The target was a restriction endonuclease from Bacillaceae.

Target sequence: MGTCELSEREEVEPTVHHLLPKEMGGTFGATANLCIPCHKQIHALYKNAEIAARLTTIPELKEDAQLFRFIKWIRKQPPTKLIKIKKSNDRKRKR

Starting minibinder sequence: MSKEEARKKLIQLFTELLDAWEKGKVSNDDAYRIVVLIWEAFDSEDIERKADAVEDVLERLLQ

The two are predicted to dock like this:
């Protein structure tokens, strides 16, 4: 368990987010620990190219209007009310 | 509609959902459910149909 660097919720399961997406060359760059909802929301709203162009730091993510509204909402949700991660859906779709 | 138009619609629906939640029109549990449907729609190869479905669910919640 840890603290989400985007929502600042404590006692959440952390996931590693590469601030410059790995597909855009960020494999060895800076990372942040994000809760599952925050990690999913970034990639739901923005494609890797958009993230690489303007959302590569925590301050930029926090200042984004769409993410700001989401953060306000997710901060009011209990940390134990987790949504299944995107990876379990990917695992079901081999082809 | 195109897949890009469907993405824009989902973003608009997400914004509408959070605005409704801030005004007390949607409970936390219902907002969570719609957010999950939006995430599933973004991941779907049938995003156009899914976006329409999410819109219908949200409209019913807001009535």

Every structure and outcome here reflects how a prediction model saw the interface, and none was measured at the bench.

The first step made two substitutions in the starting binder, T15M and Y32E, and scored about level with it. On helix 1, methionine traded threonine's hydrogen bond to target Q66 for a packing contact. On helix 2, glutamate gave up tyrosine's contact with target W73, formed a salt bridge with target K81 and moved its backbone hydrogen bond from K81 to the neighbouring L82. Gains and losses may have cancelled, and the starting design remained the parent, the best design so far and the base for the next step.

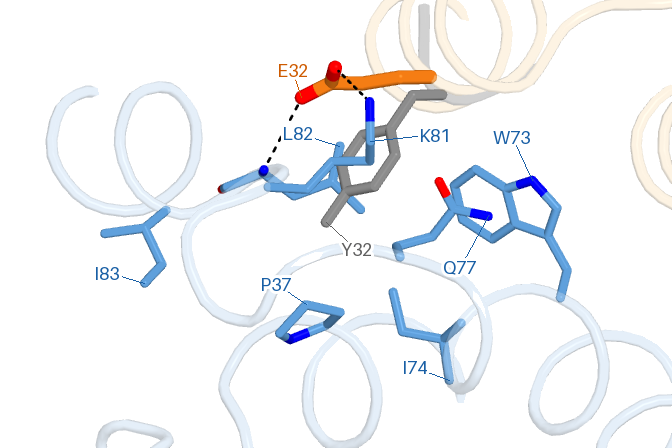
Y32E is shown near target W73, K81 and L82, with the old side chain gray, the new one orange and target residues blue. Throughout, dashed lines are the polar contacts of just the one model drawn; the text counts only contacts that most of the models share.

Step 2 tried D43E on helix 2, and predicted affinity hardly moved. The aspartate had no steady partner, whereas the longer glutamate reached target K40 to make a salt bridge. Meanwhile binder R7 lost its hydrogen bond to the backbone of target L45, perhaps offsetting the gain. The substitution was dropped.

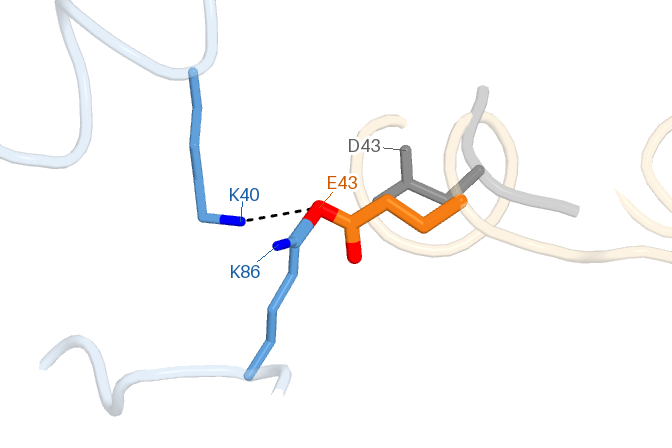
D43E is shown with target K40 and K86.

In step 3, F14M on helix 1 came out ahead in the prediction and became the parent. Phenylalanine had rested against target Q41 and F70, while methionine kept only Q41. Binder E22 also lost a salt bridge to target R69, and binder N28 its packing against target Q77. A flexible side chain may have fitted more comfortably than the ring, but the contacts did not explain the gain.

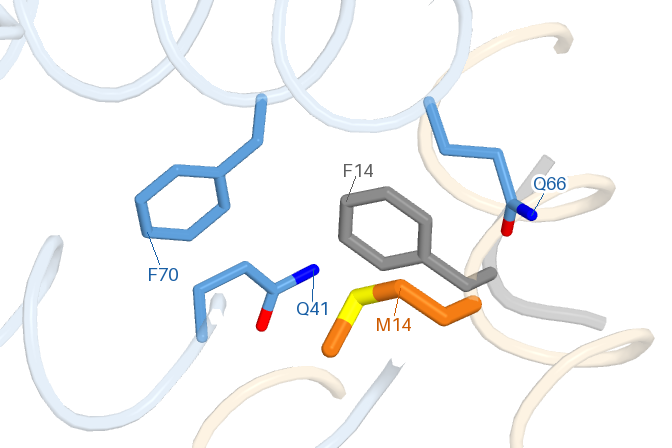
F14M is shown with target Q41, Q66 and F70.

Step 4 paired L18E with E40D, and predicted affinity fell. Binder L18, on helix 1, had nestled against target R69, F70 and W73, but glutamate retained only the arginine. Binder W21 also lost target K72, and binder D43 lost a salt bridge it made to target K40 in this parent. Binder position 40 had no steady contact either way, so the likelier cause was a charge placed against two aromatic rings. Neither substitution was kept.

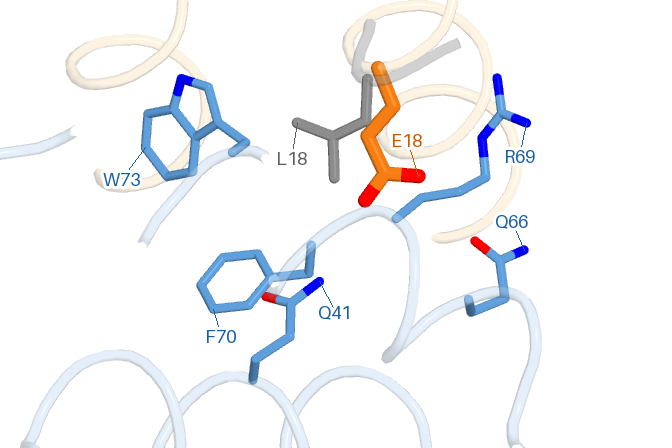
L18E is shown with target R69, F70 and W73.

Step 5, N28D on helix 2, scored about the same as the parent and was not adopted. Asparagine had hydrogen-bonded to target Q77, whereas aspartate only grazed target W73, K76 and Q77. That bond apparently mattered little here.

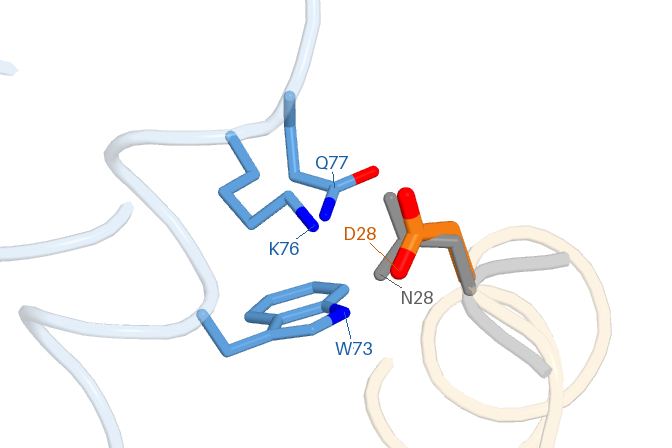
N28D is shown with target W73, K76 and Q77.

With W39F on helix 2 in step 6, predicted affinity was essentially unchanged. Tryptophan had lain against target P37, K40 and F70 and hydrogen-bonded to target Q41. Phenylalanine could not donate that bond, but it touched target K40, Q41 and F70, and binder M14 gained contact with F70 too. The smaller ring seemed adequate in this setting, and the parent stayed as it was.

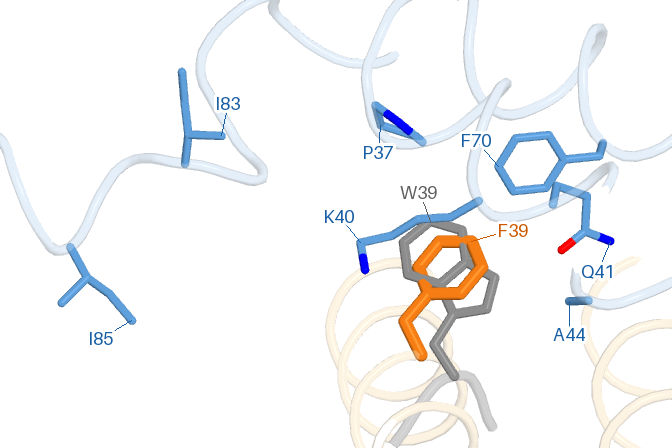
W39F is shown with target P37, K40, Q41 and F70.

Step 7 combined N28D and E40D and came out about even. Binder D28 leaned on target Q77 without the former hydrogen bond, and binder position 40 still had no steady partner. With so little altered at the interface, the flat result was plausible, and both were set aside.

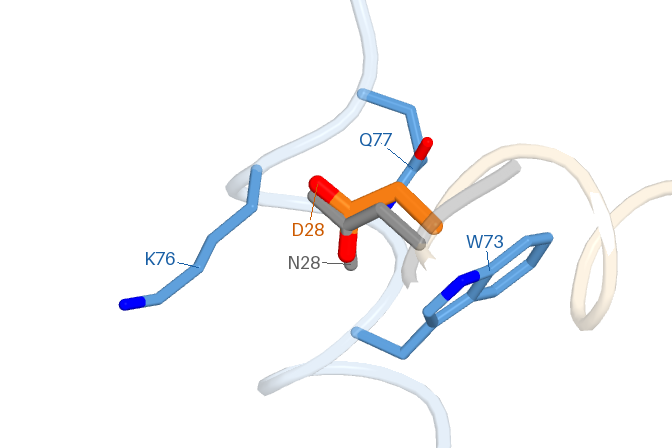
N28D is shown beside target W73, K76 and Q77.

Step 8 introduced E4S and V35A, which scored on a par with the parent and were not retained. On helix 1, serine gave up a glancing contact with target K47, and binder R7 lost its hydrogen bond to the backbone of target L45. On helix 2, alanine still reached target W73 as valine had, which may be why the trimming was tolerated.

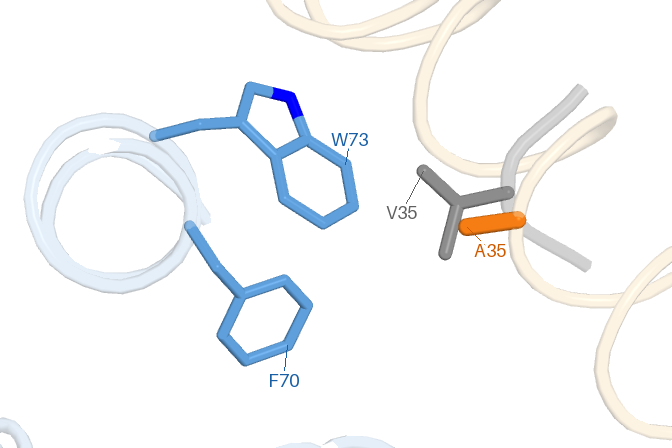
V35A is shown with target F70 and W73.

In step 9, L18K with Y32F scored far below the parent and was discarded. Leucine had contacted target R69, F70 and W73, and tyrosine target W73 and K81, but the variant could not be placed reliably on the target, so there were no new contacts to read. A lysine beside an arginine and two aromatic rings was a reasonable suspect, although the effects of the two substitutions could not be separated.

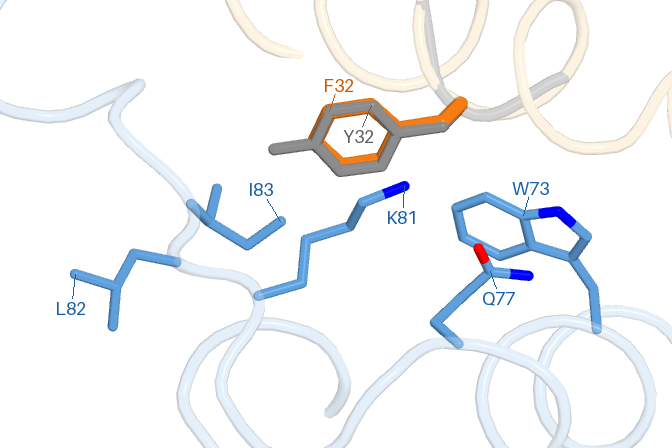
Y32F is shown near target W73, K81 and L82, with the variant laid onto the earlier design's pose.

Step 10 made Y32Q and F42I, both on helix 2, and predicted affinity rose. Glutamine preserved tyrosine's contacts with target W73 and K81, added target L82 and hydrogen-bonded to K81. Isoleucine sat against target A44, as phenylalanine had, and binder N28 regained its packing against target Q77. Glutamine's mix of packing and hydrogen bonding may have suited this partly polar patch, but neither substitution was tested alone. Both entered the parent.

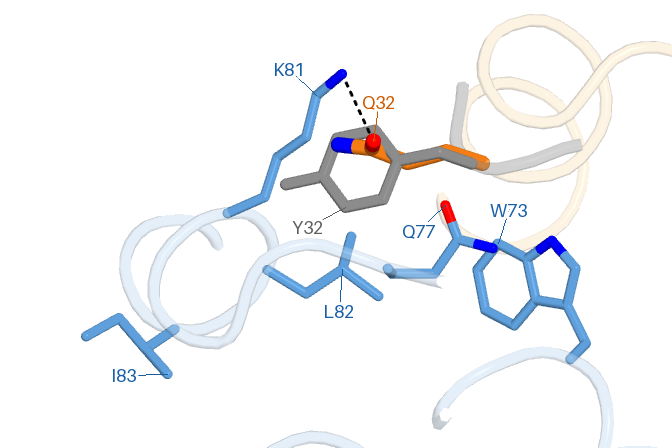
Y32Q is shown with target W73, Q77, K81 and L82.

Step 11 brought T15M and N28D together, and the pair was superior by the score. Methionine packed against target Q66, replacing threonine's hydrogen bond there and its contact with target R69. Aspartate stayed against target Q77 but lost the hydrogen bond. Elsewhere, binder V36 and W39 gained target L82, and binder E40 hydrogen-bonded to target N89, while binder W21 lost target K72 and binder W39 lost target I85. Both substitutions had appeared in neutral steps, so the benefit may have depended on their pairing or on the newer parent, perhaps through a small resettling of helix 2. This design became the parent.

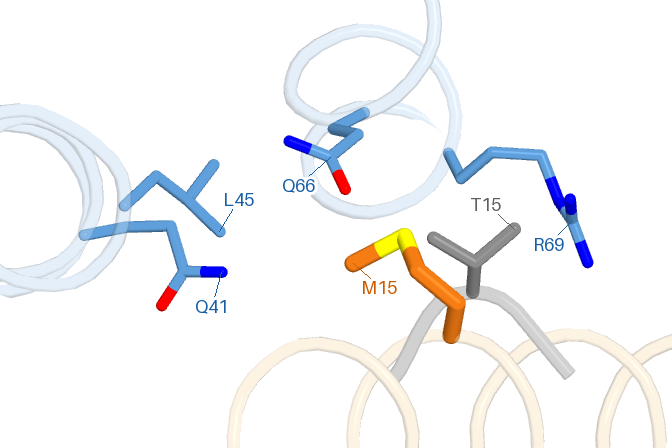
T15M is shown with target Q66 and R69.

Step 12 repeated W39F, and predicted affinity fell sharply. Phenylalanine contacted target K40, Q41, F70 and I85 but lost P37, L82 and the hydrogen bond to Q41. Although binder M14 again gained target F70, binder Q32 and E40 lost their hydrogen bonds to target Q77 and N89, and binder V36 lost target L82. The swap had been harmless in step 6, suggesting that the newer arrangement of helix 2 had come to rely on the larger ring. Tryptophan stayed.

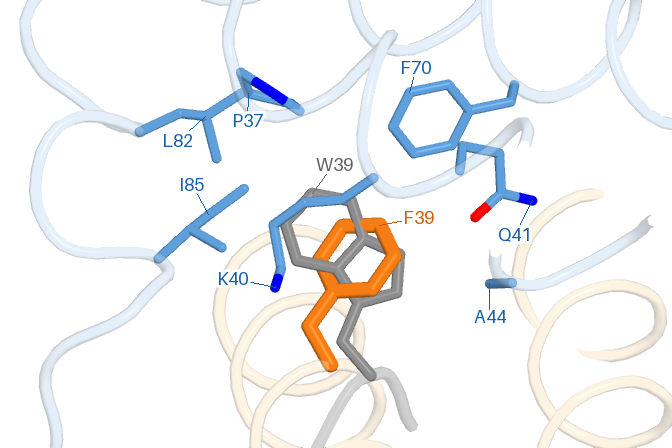
W39F is shown with target P37, Q41, F70, L82 and I85.

Step 13 tested R7Q on helix 1, with no clear change in the score. Arginine had hydrogen-bonded to the backbone of target A44 and L45 while lying against the similarly charged target K47. Glutamine kept only the bond to A44, and binder M15 picked up target R69. Relief of charge repulsion may have balanced the lost contacts, and the parent was retained.

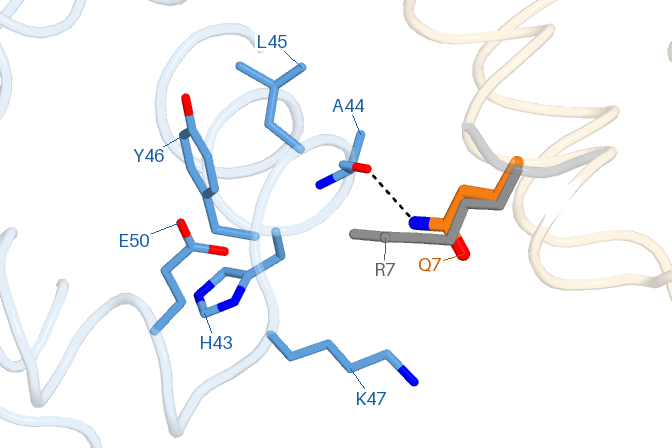
R7Q is shown with target A44, L45 and K47.

In step 14, M14T with L18Q came out far behind in the prediction. Threonine contacted target L45, where methionine had only brushed target Q41. Glutamine held on to target R69 but lost F70 and W73. Binder E22 also lost its packing and salt bridge with target K72, and binder Q32 its hydrogen bond to target Q77, although binder W39 gained target I85. Uncovering the aromatic patch seemed the likelier cause, and neither substitution was carried forward.

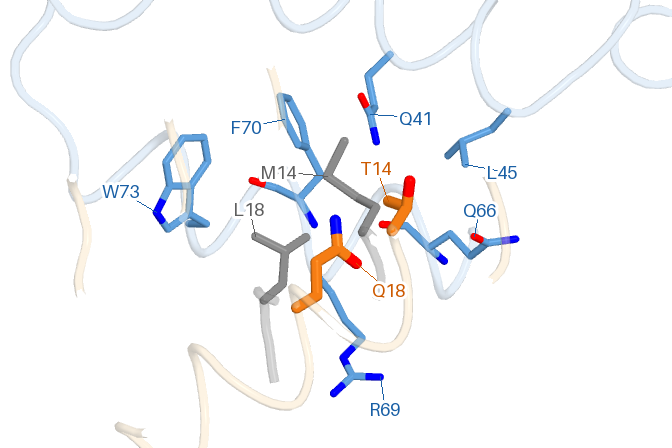
L18Q and M14T are shown with target Q41, L45, R69, F70 and W73.

Step 15 made D19E and R33L, and predicted affinity held roughly steady. On helix 1, glutamate preserved aspartate's salt bridge to target R69. On helix 2, leucine settled against target I85, which arginine had only skimmed. Binder E22 gained contact with target R69, but binder K50 came close to the like-charged target R93. The extra packing brought no evident net benefit, and the parent stood.

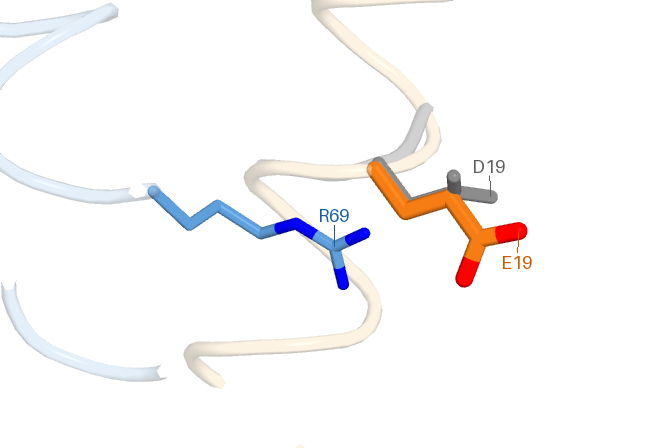
D19E is shown with target R69.

Step 16 combined L18Q with A31V and was far inferior by the score. Valine on helix 2 touched target W73 as alanine had, while glutamine again kept only target R69. Binder E22 lost its packing against target K72, and binder Q32 its hydrogen bonds to target Q77 and K81. Extra bulk at binder position 31 apparently could not stand in for the leucine, and the pair was dropped.

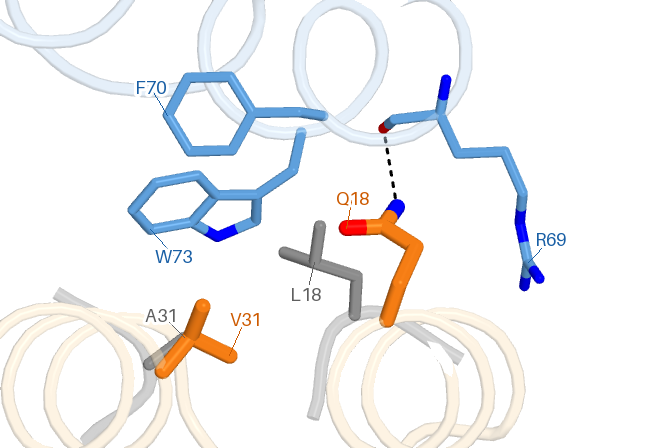
L18Q and A31V are shown with target R69, F70 and W73.

Step 17 made L18Q alone, and predicted affinity was far lower than the parent's. Contact with target F70 and W73 again disappeared at this position, as did the packing of binder E22 and V36 against target K72 and L82 and the hydrogen bond from binder Q32 to target Q77. L18Q was thus sufficient for a loss like those in steps 14 and 16, probably because a polar amide is a poor replacement for leucine against aromatic rings. It was not kept.

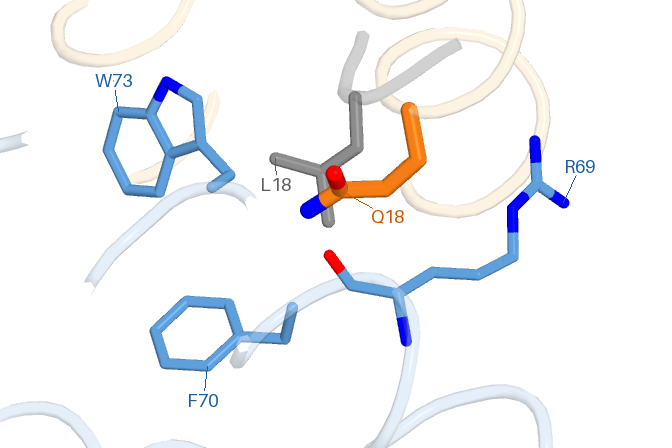
L18Q is shown with target R69, F70 and W73.

The best design overall came from step 11 and carried F14M, T15M, N28D, Y32Q and F42I. It scored far above the starting binder, and its interface was predicted with confidence.

Final sequence: MSKEEARKKLIQLMMELLDAWEKGKVSDDDAQRIVVLIWEAIDSEDIERKADAVEDVLERLLQ

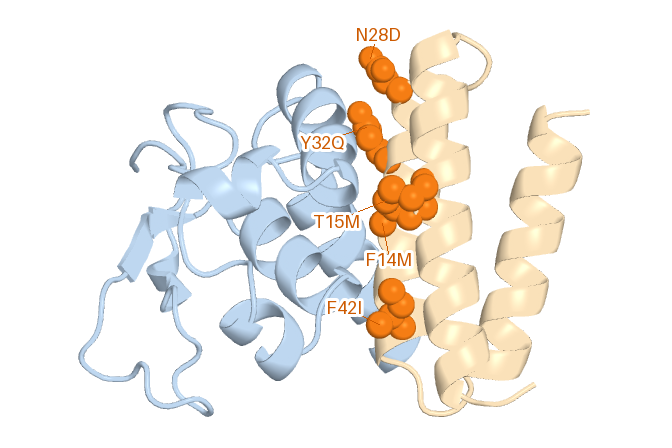
The whole final complex is shown with the target pale blue, the binder pale orange and the side chains that differ from the start as orange spheres.

Taken together, the predictions favored a binder that covered target F70 and W73 with nonpolar side chains. The clearest preference was leucine at binder position 18, with binder W21, A31 and V35 also gathered around target W73. In the best design, binder position 39 needed tryptophan, which spanned target P37, K40, F70 and L82 and hydrogen-bonded to Q41. Methionine was preferred to phenylalanine at binder position 14, while binder Q32 with I42, and M15 with D28, were favored as pairs.

Around that core, the favored design set acidic side chains against the target's basic ones: binder E4, D19, E22, D29, E40 and D43 met target K47, R69, K72, K81, R93 and K40, respectively, although variants that added a salt bridge or lengthened an acid scored no higher. The predictions argued most strongly against a polar or charged residue at binder position 18, and against shrinking the ring at position 39 on the assumption that a substitution tolerated in one parent would be tolerated in another.